The target was a thioredoxin-like protein.

Target sequence: MNSLLELNTTIRQKQDVIVMVTQDECAKCEILKSVIPLFEAEGDITKPVYVINLDDKDVDREKAVKLFDIMSTPVLIGYKDGELAKKFEDQVTPKNLMELDLL

Starting nanobody, numbered sequentially along the chain: QVQLQESGGGLVQPGGSLRLSCAASGFTVYDFFMSWVRQAPGEGREWVSYIWPGSDETYYARSVKGRFTIARDNVKNTLYLLMDSLKSDDTAVYYCARWAPDLKKKGVTIHWGQGTQVTVSS

Co-folded model of the target and the binder:
């Protein structure tokens, strides 16, 4: 199963989503992933969050890097009405998740 | 060797204030995601607040926002939770927690202190 295919389908259906792009050996990625359930439990994020790890065997790394224009990880991306609306890269923090939820 | 020692808990009346301290050794508090977590009797652990490493970004659970303040003193290598306007619902054991990325198992390892009891009672 290709997680990028599932994400692309969701975006084409114009569902508002948050995408987190990660990779192995990324310390901030591990911390940010761990915060998501806490924010969901508090109601601080309500949109679905898709985590795409560039090193997952089910992820075409080259395609994902091109699709999201990845220079480093983590990256947070907000889609609104099927369109990329905002992208956070460099010094990404958990507050950026809440900012994407409010788009 | 990572050590976290909480202090400053006690019995306080509703509306009162307390300052909890978490003295850390074996690591630099500024460099780690640090949090306060509480556990009331017979309940699960409830996340209260965190402070992001290398910055002043903080977060508060809705139940404490506006009443509690997380802070750190980098000289003393100590994390604080300043609690104002305390309510009976704040009665719990409060734990200091360090979140360390664990790249081997792809997640975080949480190191907990022993906890300090806060009791809010009239």
């Amino acid at each position: 199963m290709n997680s990028l295919l599932e994400l692309n389908t969701t975006i084409r259906q114009k569902q508002d989503v948050i995408v987190m792009v990660t990779q192995d050996e990324c310390a901030k990625c591990e911390i940010l992933k761990s915060v998501i359930p806490l924010f969901e439990a508090e109601g601080d994020i309500t949109k679905p969050v898709y985590v795409i790890n560039l090193d997952d065997k089910d992820v075409d790394r080259e395609k994902a890097v091109k699709l999201f224009d990845i220079m480093s990880t983590p990256v947070l991306i907000g889609y609104k009405d099927g369109e990329l609306a905002k992208k956070f890269e460099d010094q990404v923090t958990p507050k950026n998740l809440m900012e994407l939820d409010l788009l | 060797q990572v050590q976290l020692q909480e202090s400053g808990g006690g019995l306080v009346q509703p509306g009162g204030s307390l300052r909890l301290s978490c003295a850390a050794s074996g690591f630099t508090v500024y460099d780690f995601f640090m949090s306060w977590v509480r556990q009331a009797p017979g309940e699960g652990r409830e996340w209260v607040s965190y402070i992001w490493p290398g910055s002043d970004e903080t977060y508060y659970a809705r139940s404490v926002k506006g009443r509690f303040t997380i802070a750190r003193d980098n000289v003393k290598n100590t994390l604080y939770l300043l609690m104002d306007s305390l309510k009976s619902d704040d009665t719990a054991v409060y734990y200091c927690a360090r979140w360390a990325p664990d790249l081997k198992k792809k997640g975080v390892t949480i190191h907990w202190g022993q906890g300090t009891q806060v009791t809010v009672s009239s």

All structures and binding changes here were predicted by computer, not measured in the lab.

The first variant changed the binder's Y to L at position 50, Y to E at position 59 and L to I at position 103. On the target, Y50 had touched F39 and P94, Y59 had touched F39 and M98 and hydrogen-bonded to D44, and L103 had rested against E25 and A27. Predicted binding was weaker than for the starting design, which remained the current lead. L50 and I103 kept their partners, but E59 held only M98, and the binder's E57 lost its hydrogen bonds. A carboxylate near the target's acidic D44 was a plausible cause, though the substitutions were not separated.

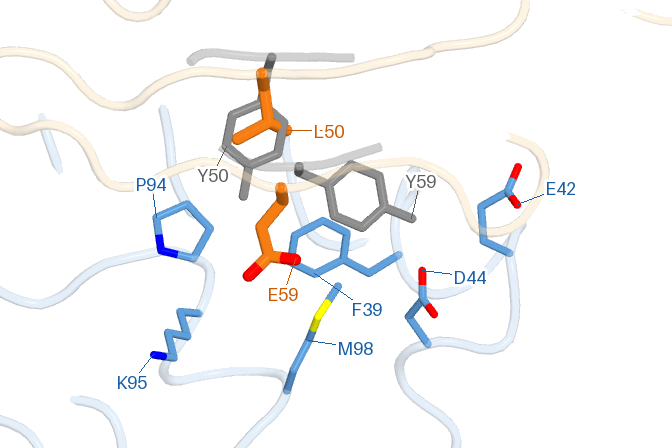
Y to E at position 59 and Y to L at position 50, with old side chains gray, new ones orange, and target residues including F39, D44, P94 and M98 blue. In every panel, a dashed line is a polar contact in that particular model; the description keeps to bonds found in a majority of the models.

The second variant combined F to W at position 33, P to L at position 101, L to Y at position 103 and K to Y at position 106. F33 had contacted the target's I31 and V35, P101 its A27 and I31, and L103 its E25 and A27, while K106 had formed a salt bridge with D24. Computed binding went down sharply. The binder could not be placed reliably, so no contacts explained the loss, although four bulkier residues may have crowded the interface.

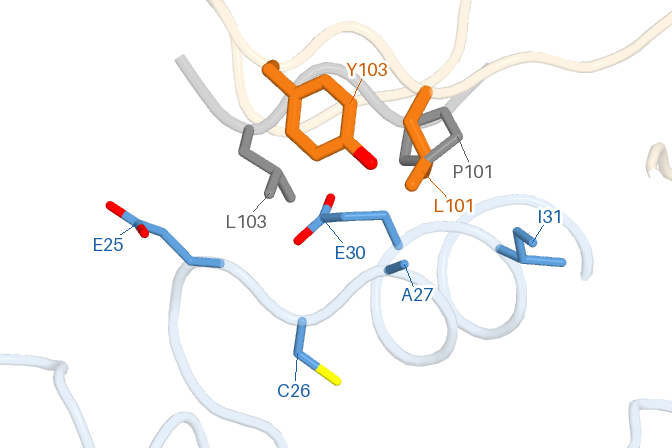
P to L at position 101 and L to Y at position 103, beside target residues E25, A27 and I31.

Next came L to P at position 103 alone, replacing the leucine that lay against the target's E25 and A27. This was predicted to impair binding. The proline made no lasting contact, suggesting that, in the CDR3 loop as it then stood, its compact ring could not reach the target.

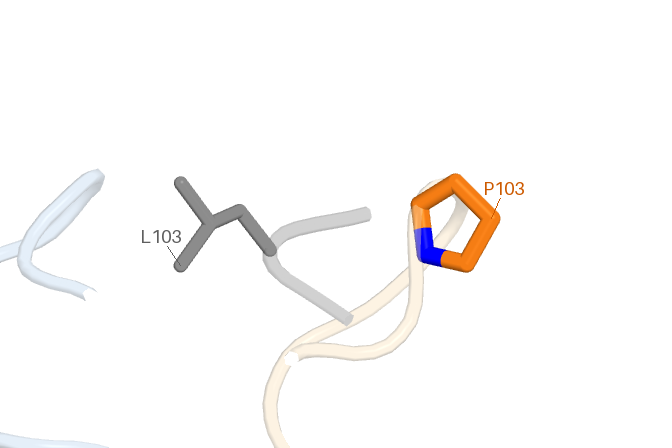
L to P at position 103, with the old binder laid onto the new pose.

Another variant carried E to H at position 57, G to K at position 107 and V to L at position 108. E57 had hydrogen-bonded to the target's T93 and K95 backbone, G107's backbone had bonded to E30, and V108 had touched I31 and S34. The variant was expected to be a much weaker binder. H57 lay against T93, P94 and K95 without hydrogen bonds, K107 found no steady partner, L108 shifted to E30, and the binder's Y50 left F39. Losing hydrogen bonds from two loops at once probably contributed.

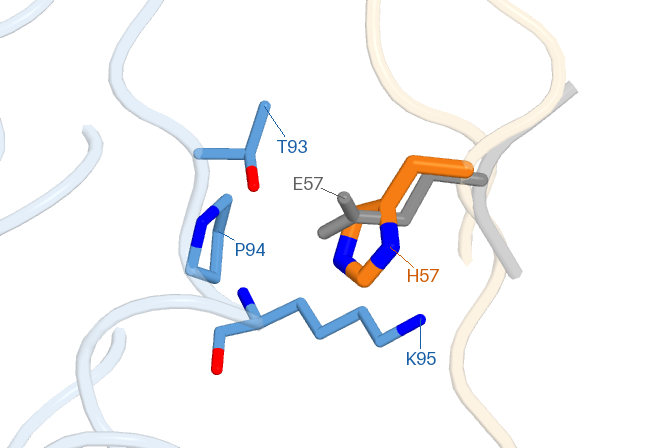
E to H at position 57, beside target residues T93, P94 and K95.

The starting design then received Y to W at position 59, K to P at position 104 and V to I at position 108. Y59 had met the target's F39, D44 and M98, K104 had lacked a stable partner, and V108 had met I31 and S34. Predicted binding was stronger, and this variant became the current lead. W59 lay against F39 and E42 while still hydrogen-bonding to D44, P104 reached E25, and I108 touched E30. The binder's L103 also gained the target's C26, and K106 paired with D56. A broader ring and a stiffer loop could both have contributed.

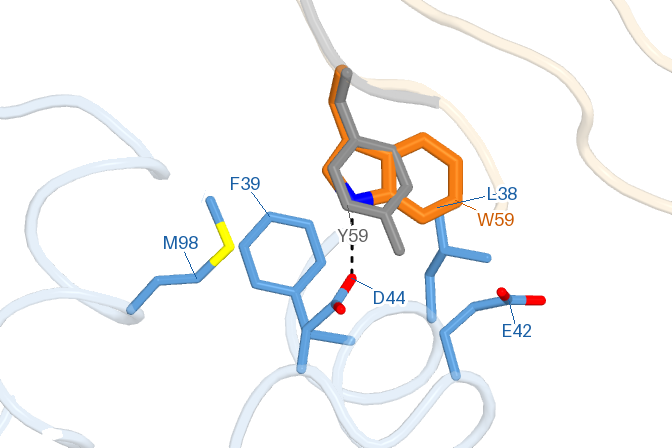
Y to W at position 59, among target residues L38, F39, E42, D44 and M98.

The following variant combined W to Y at position 59, K to R at position 106 and I to V at position 108. W59 had engaged the target's F39, E42 and D44, K106 its D56, and I108 its E30. Computed binding was essentially unchanged, and the current lead stayed. Y59 shifted toward P94, K95 and M98, hydrogen-bonding to the K95 backbone. R106 bridged both D24 and D56, and V108 touched E30, I31 and S34. Gains and losses may have cancelled.

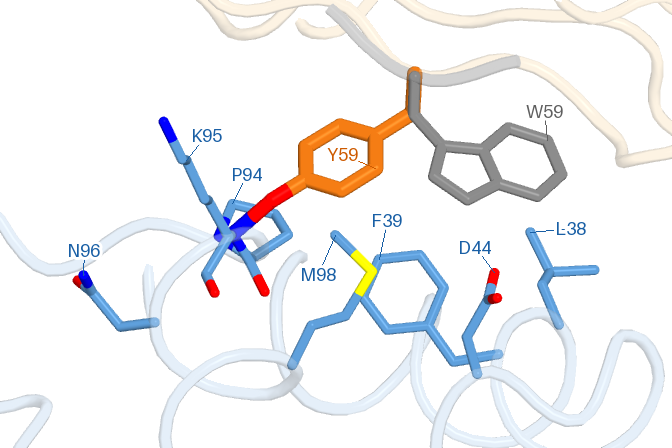
W to Y at position 59, with target residues including F39, P94, K95 and M98.

K to R at position 106 was then made alone, replacing the lysine paired with the target's D56. The substitution was predicted to improve binding and was carried forward. R106 formed salt bridges with both D24 and D56, probably because its broad guanidinium group could serve two carboxylates more easily than lysine's single amine.

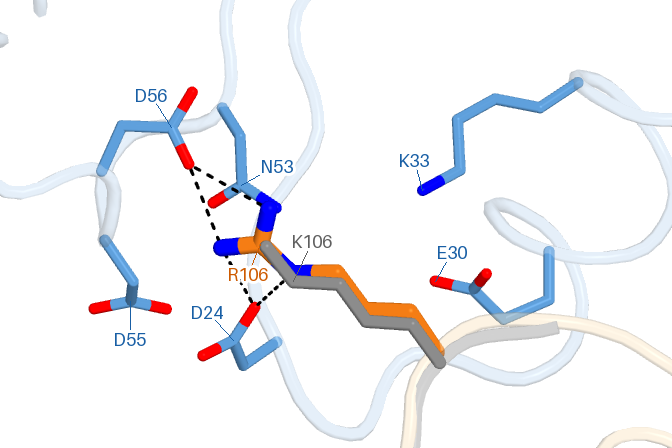
K to R at position 106, near target residues D24, E30 and D56.

R to Y at position 106 exchanged that arginine, lying between the target's D24 and D56, for an aromatic residue. This was expected to hurt binding. Y106 hydrogen-bonded to D24 and leaned on D24 and E30, but a neutral ring apparently could not replace a positive charge in so acidic a patch.

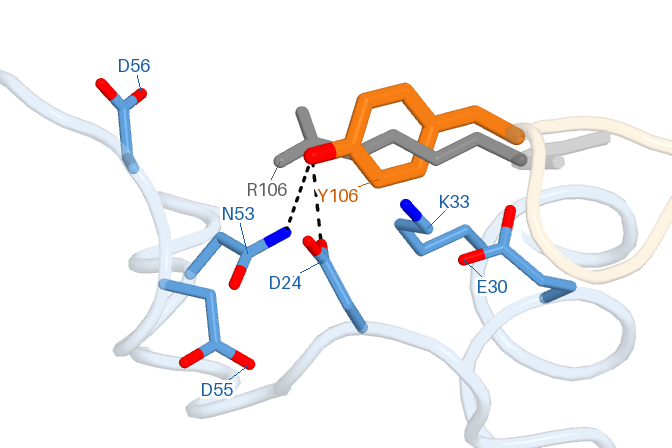
R to Y at position 106, near target residues D24, E30 and D56.

In CDR2, W to L at position 52 replaced a ring that had covered the target's I31, L32, T93 and P94. Predicted binding was about the same, and the current lead kept W52. Leucine retained only T93 and P94, while the binder's W99 picked up I31 and its Y50 lost P94. The large ring seemed dispensable, perhaps because W99 partly filled in.

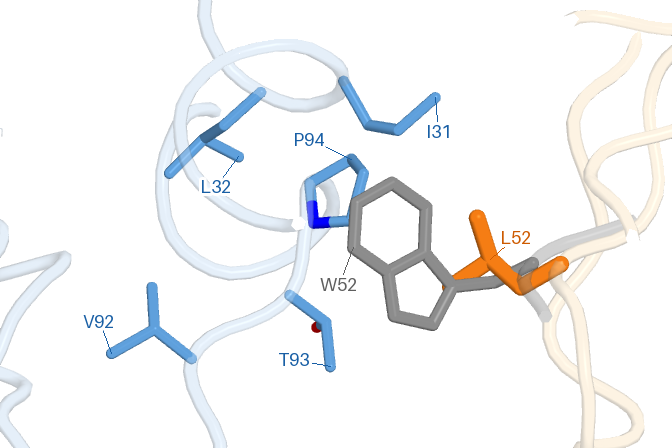
W to L at position 52, with target residues including I31, L32, T93 and P94.

E to V at position 57 altered the glutamate that hydrogen-bonded to the target's T93 and the backbone of K95. Computed binding went down. Valine merely touched T93, and its side chain had no way to accept hydrogen bonds, which likely accounted for the loss.

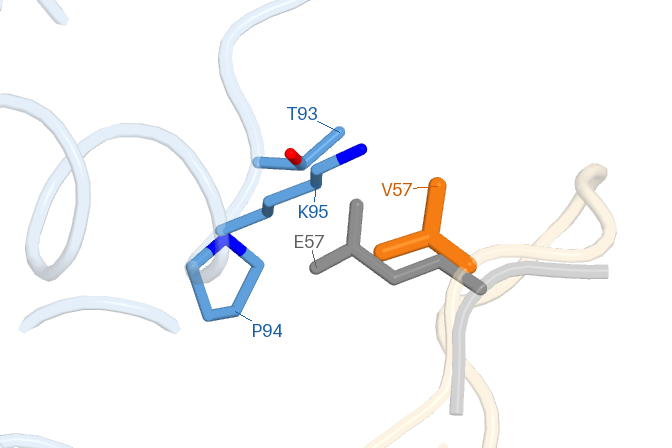
E to V at position 57, beside target residues T93, P94 and K95.

G to T at position 107 added a side chain where glycine had bonded through its backbone to the target's E30. This was expected to make little difference and was not kept. The backbone bond survived, which may explain the tolerance, although the binder's L103 and P104 lost touch with C26 and E25, respectively.

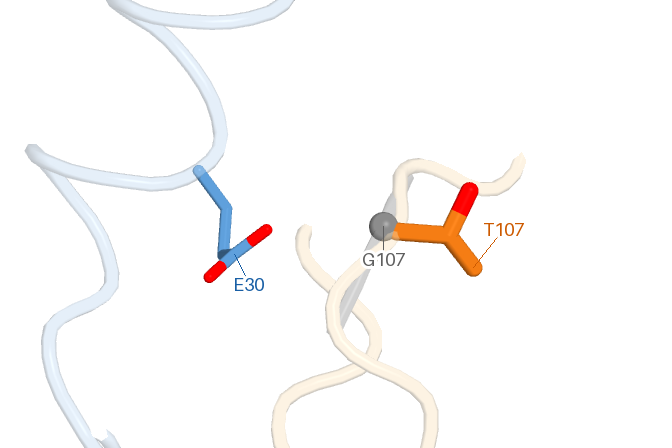
G to T at position 107, beside target residue E30.

A further variant joined Y to L at position 50, L to P at position 103 and G to S at position 107. Y50 had spanned the target's L38, F39 and P94, L103 had covered E25, C26 and A27, and G107 had bonded to E30. Predicted binding was far weaker. P103 and S107 preserved the old contacts, but L50 reached only L38. The binder's W52 also lost I31 and L32, and E57 lost its bond to K95. The damage clustered in CDR2, pointing to position 50 without proving it responsible.

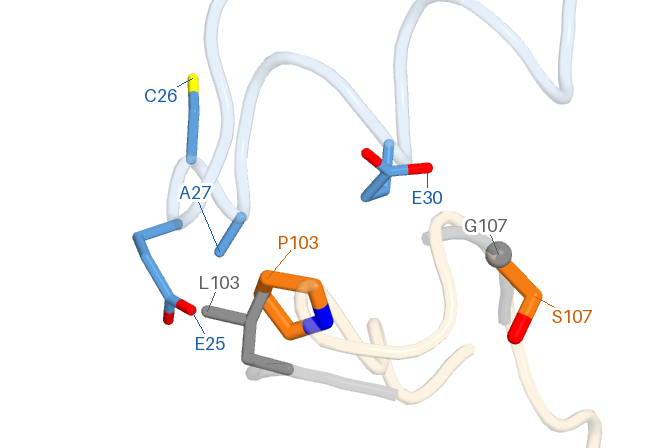
L to P at position 103 and G to S at position 107, with target residues E25, C26, A27 and E30.

W to I at position 59, P to D at position 101 and L to W at position 103 were tried together. W59 had engaged the target's L38, F39, E42 and D44, P101 its A27 and I31, and L103 the stretch from E25 to A27. The combination was predicted to impair binding severely. No dependable arrangement of the complex emerged, so the cause stayed uncertain. Putting a charge against nonpolar A27 and I31 was one candidate, and removing the ring at position 59 another.

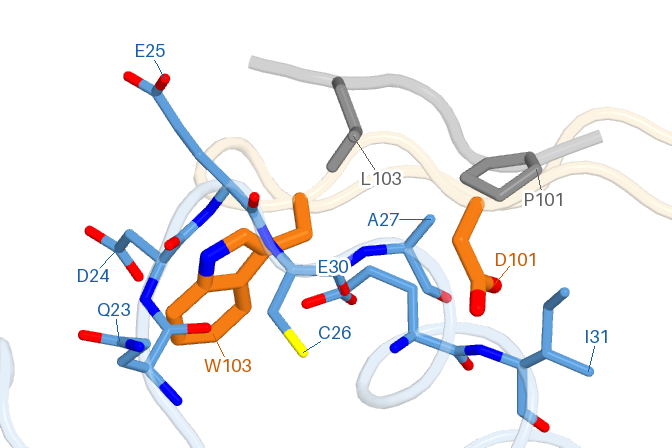
L to W at position 103 and P to D at position 101, laid onto the earlier design's pose near target residues E25, A27, E30 and I31.

G to F at position 107 again replaced the glycine whose backbone bonded to the target's E30. This variant was expected to be a weaker binder. F107 only grazed E30, without the hydrogen bond, while the binder's P104 lost E25 and its I108 traded S34 for I31. Since threonine had been tolerated, the bulkier ring probably displaced the loop.

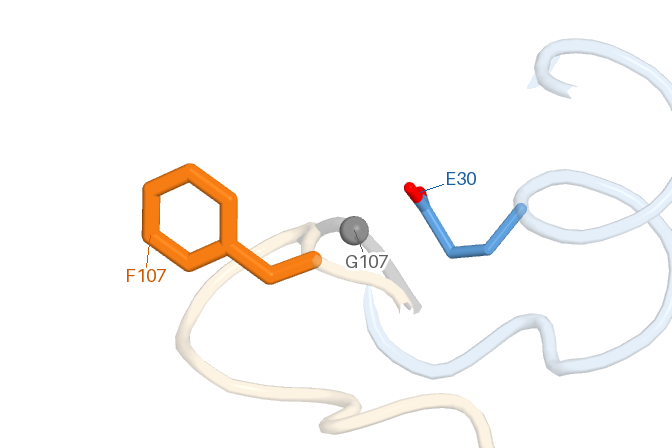
G to F at position 107, beside target residue E30.

W to Y at position 59 was then made alone, where tryptophan had touched the target's L38, F39 and E42 and hydrogen-bonded to D44. Computed binding went down. Tyrosine kept F39 and the D44 bond and reached M98, but gave up L38 and E42. Tryptophan's wider coverage of that helix seemed to be its advantage, and losing it may have masked arginine's benefit when Y59 and R106 were introduced together.

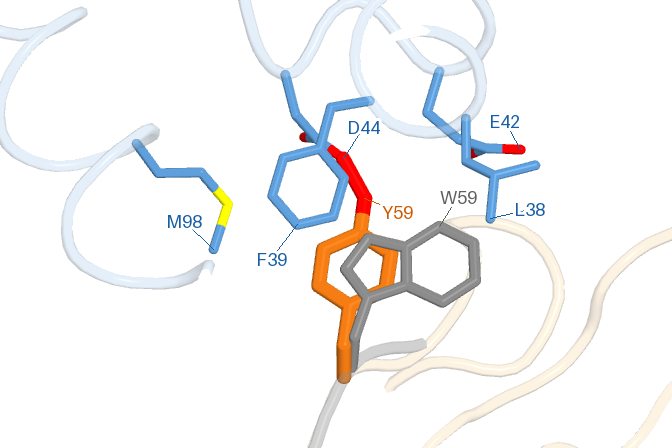
W to Y at position 59, among target residues L38, F39, E42, D44 and M98.

The next variant combined V to I at position 29, W to S at position 99, L to P at position 103 and G to S at position 107. V29 had made no regular contact, W99 had touched the target's S34, L103 had covered E25 through A27, and G107 had bonded to E30. Predicted binding was stronger, and all four substitutions entered the current lead. I29 still had no partner, S99 just brushed I31, and P103 and S107 maintained the earlier contacts. The binder's I108 gained I31, while P104 lost E25 and E57 lay less closely against T93.

These contacts did not clearly explain the gain. Proline at position 103 reached the target in both variants containing P104, so its effect may have depended on the surrounding loop.

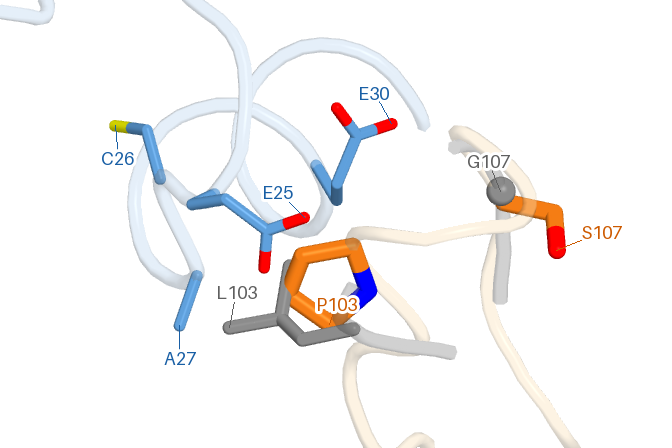
L to P at position 103 and G to S at position 107, beside target residues E25, C26, A27 and E30.

That variant was the best overall and was expected to be a much stronger binder than the starting design, from which it differed by I29, W59, S99, P103, P104, R106, S107 and I108.

Final sequence: QVQLQESGGGLVQPGGSLRLSCAASGFTIYDFFMSWVRQAPGEGREWVSYIWPGSDETWYARSVKGRFTIARDNVKNTLYLLMDSLKSDDTAVYYCARSAPDPPKRSITIHWGQGTQVTVSS

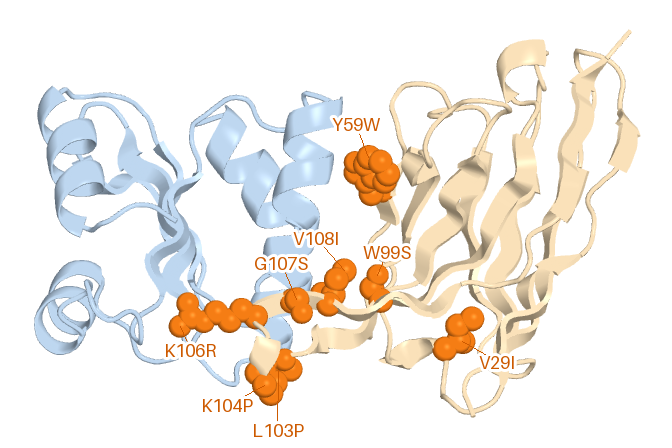
The whole final complex, with the target pale blue, the binder pale orange and side chains that differ from the start as orange spheres.

Overall, the predictions favored aromatic residues over the target's nonpolar patch, with Y50 against V35, L38, F39 and P94, and W59 against L38 and F39 while bonding to D44. Position 52 accepted either tryptophan or leucine. Around this patch, they favored a hydrogen-bond acceptor, E57, for the target's T93 and K95 backbone, and arginine at position 106 for D24 and D56. In CDR3, the best design laid nonpolar P101, P103 and I108 along the target from E25 to S34, with a small residue at position 107 preserving the backbone bond to E30. The binder's F33, W47 and R62 also made contacts but were never tested individually.

The predictions disfavored valine at position 57, tyrosine in place of the charge at position 106, a bulky ring at position 107, and proline at position 103 in the otherwise unchanged starting loop. Variants that removed the aromatic ring at position 50 or 59, or replaced P101, also had weaker predicted binding, though always alongside other substitutions.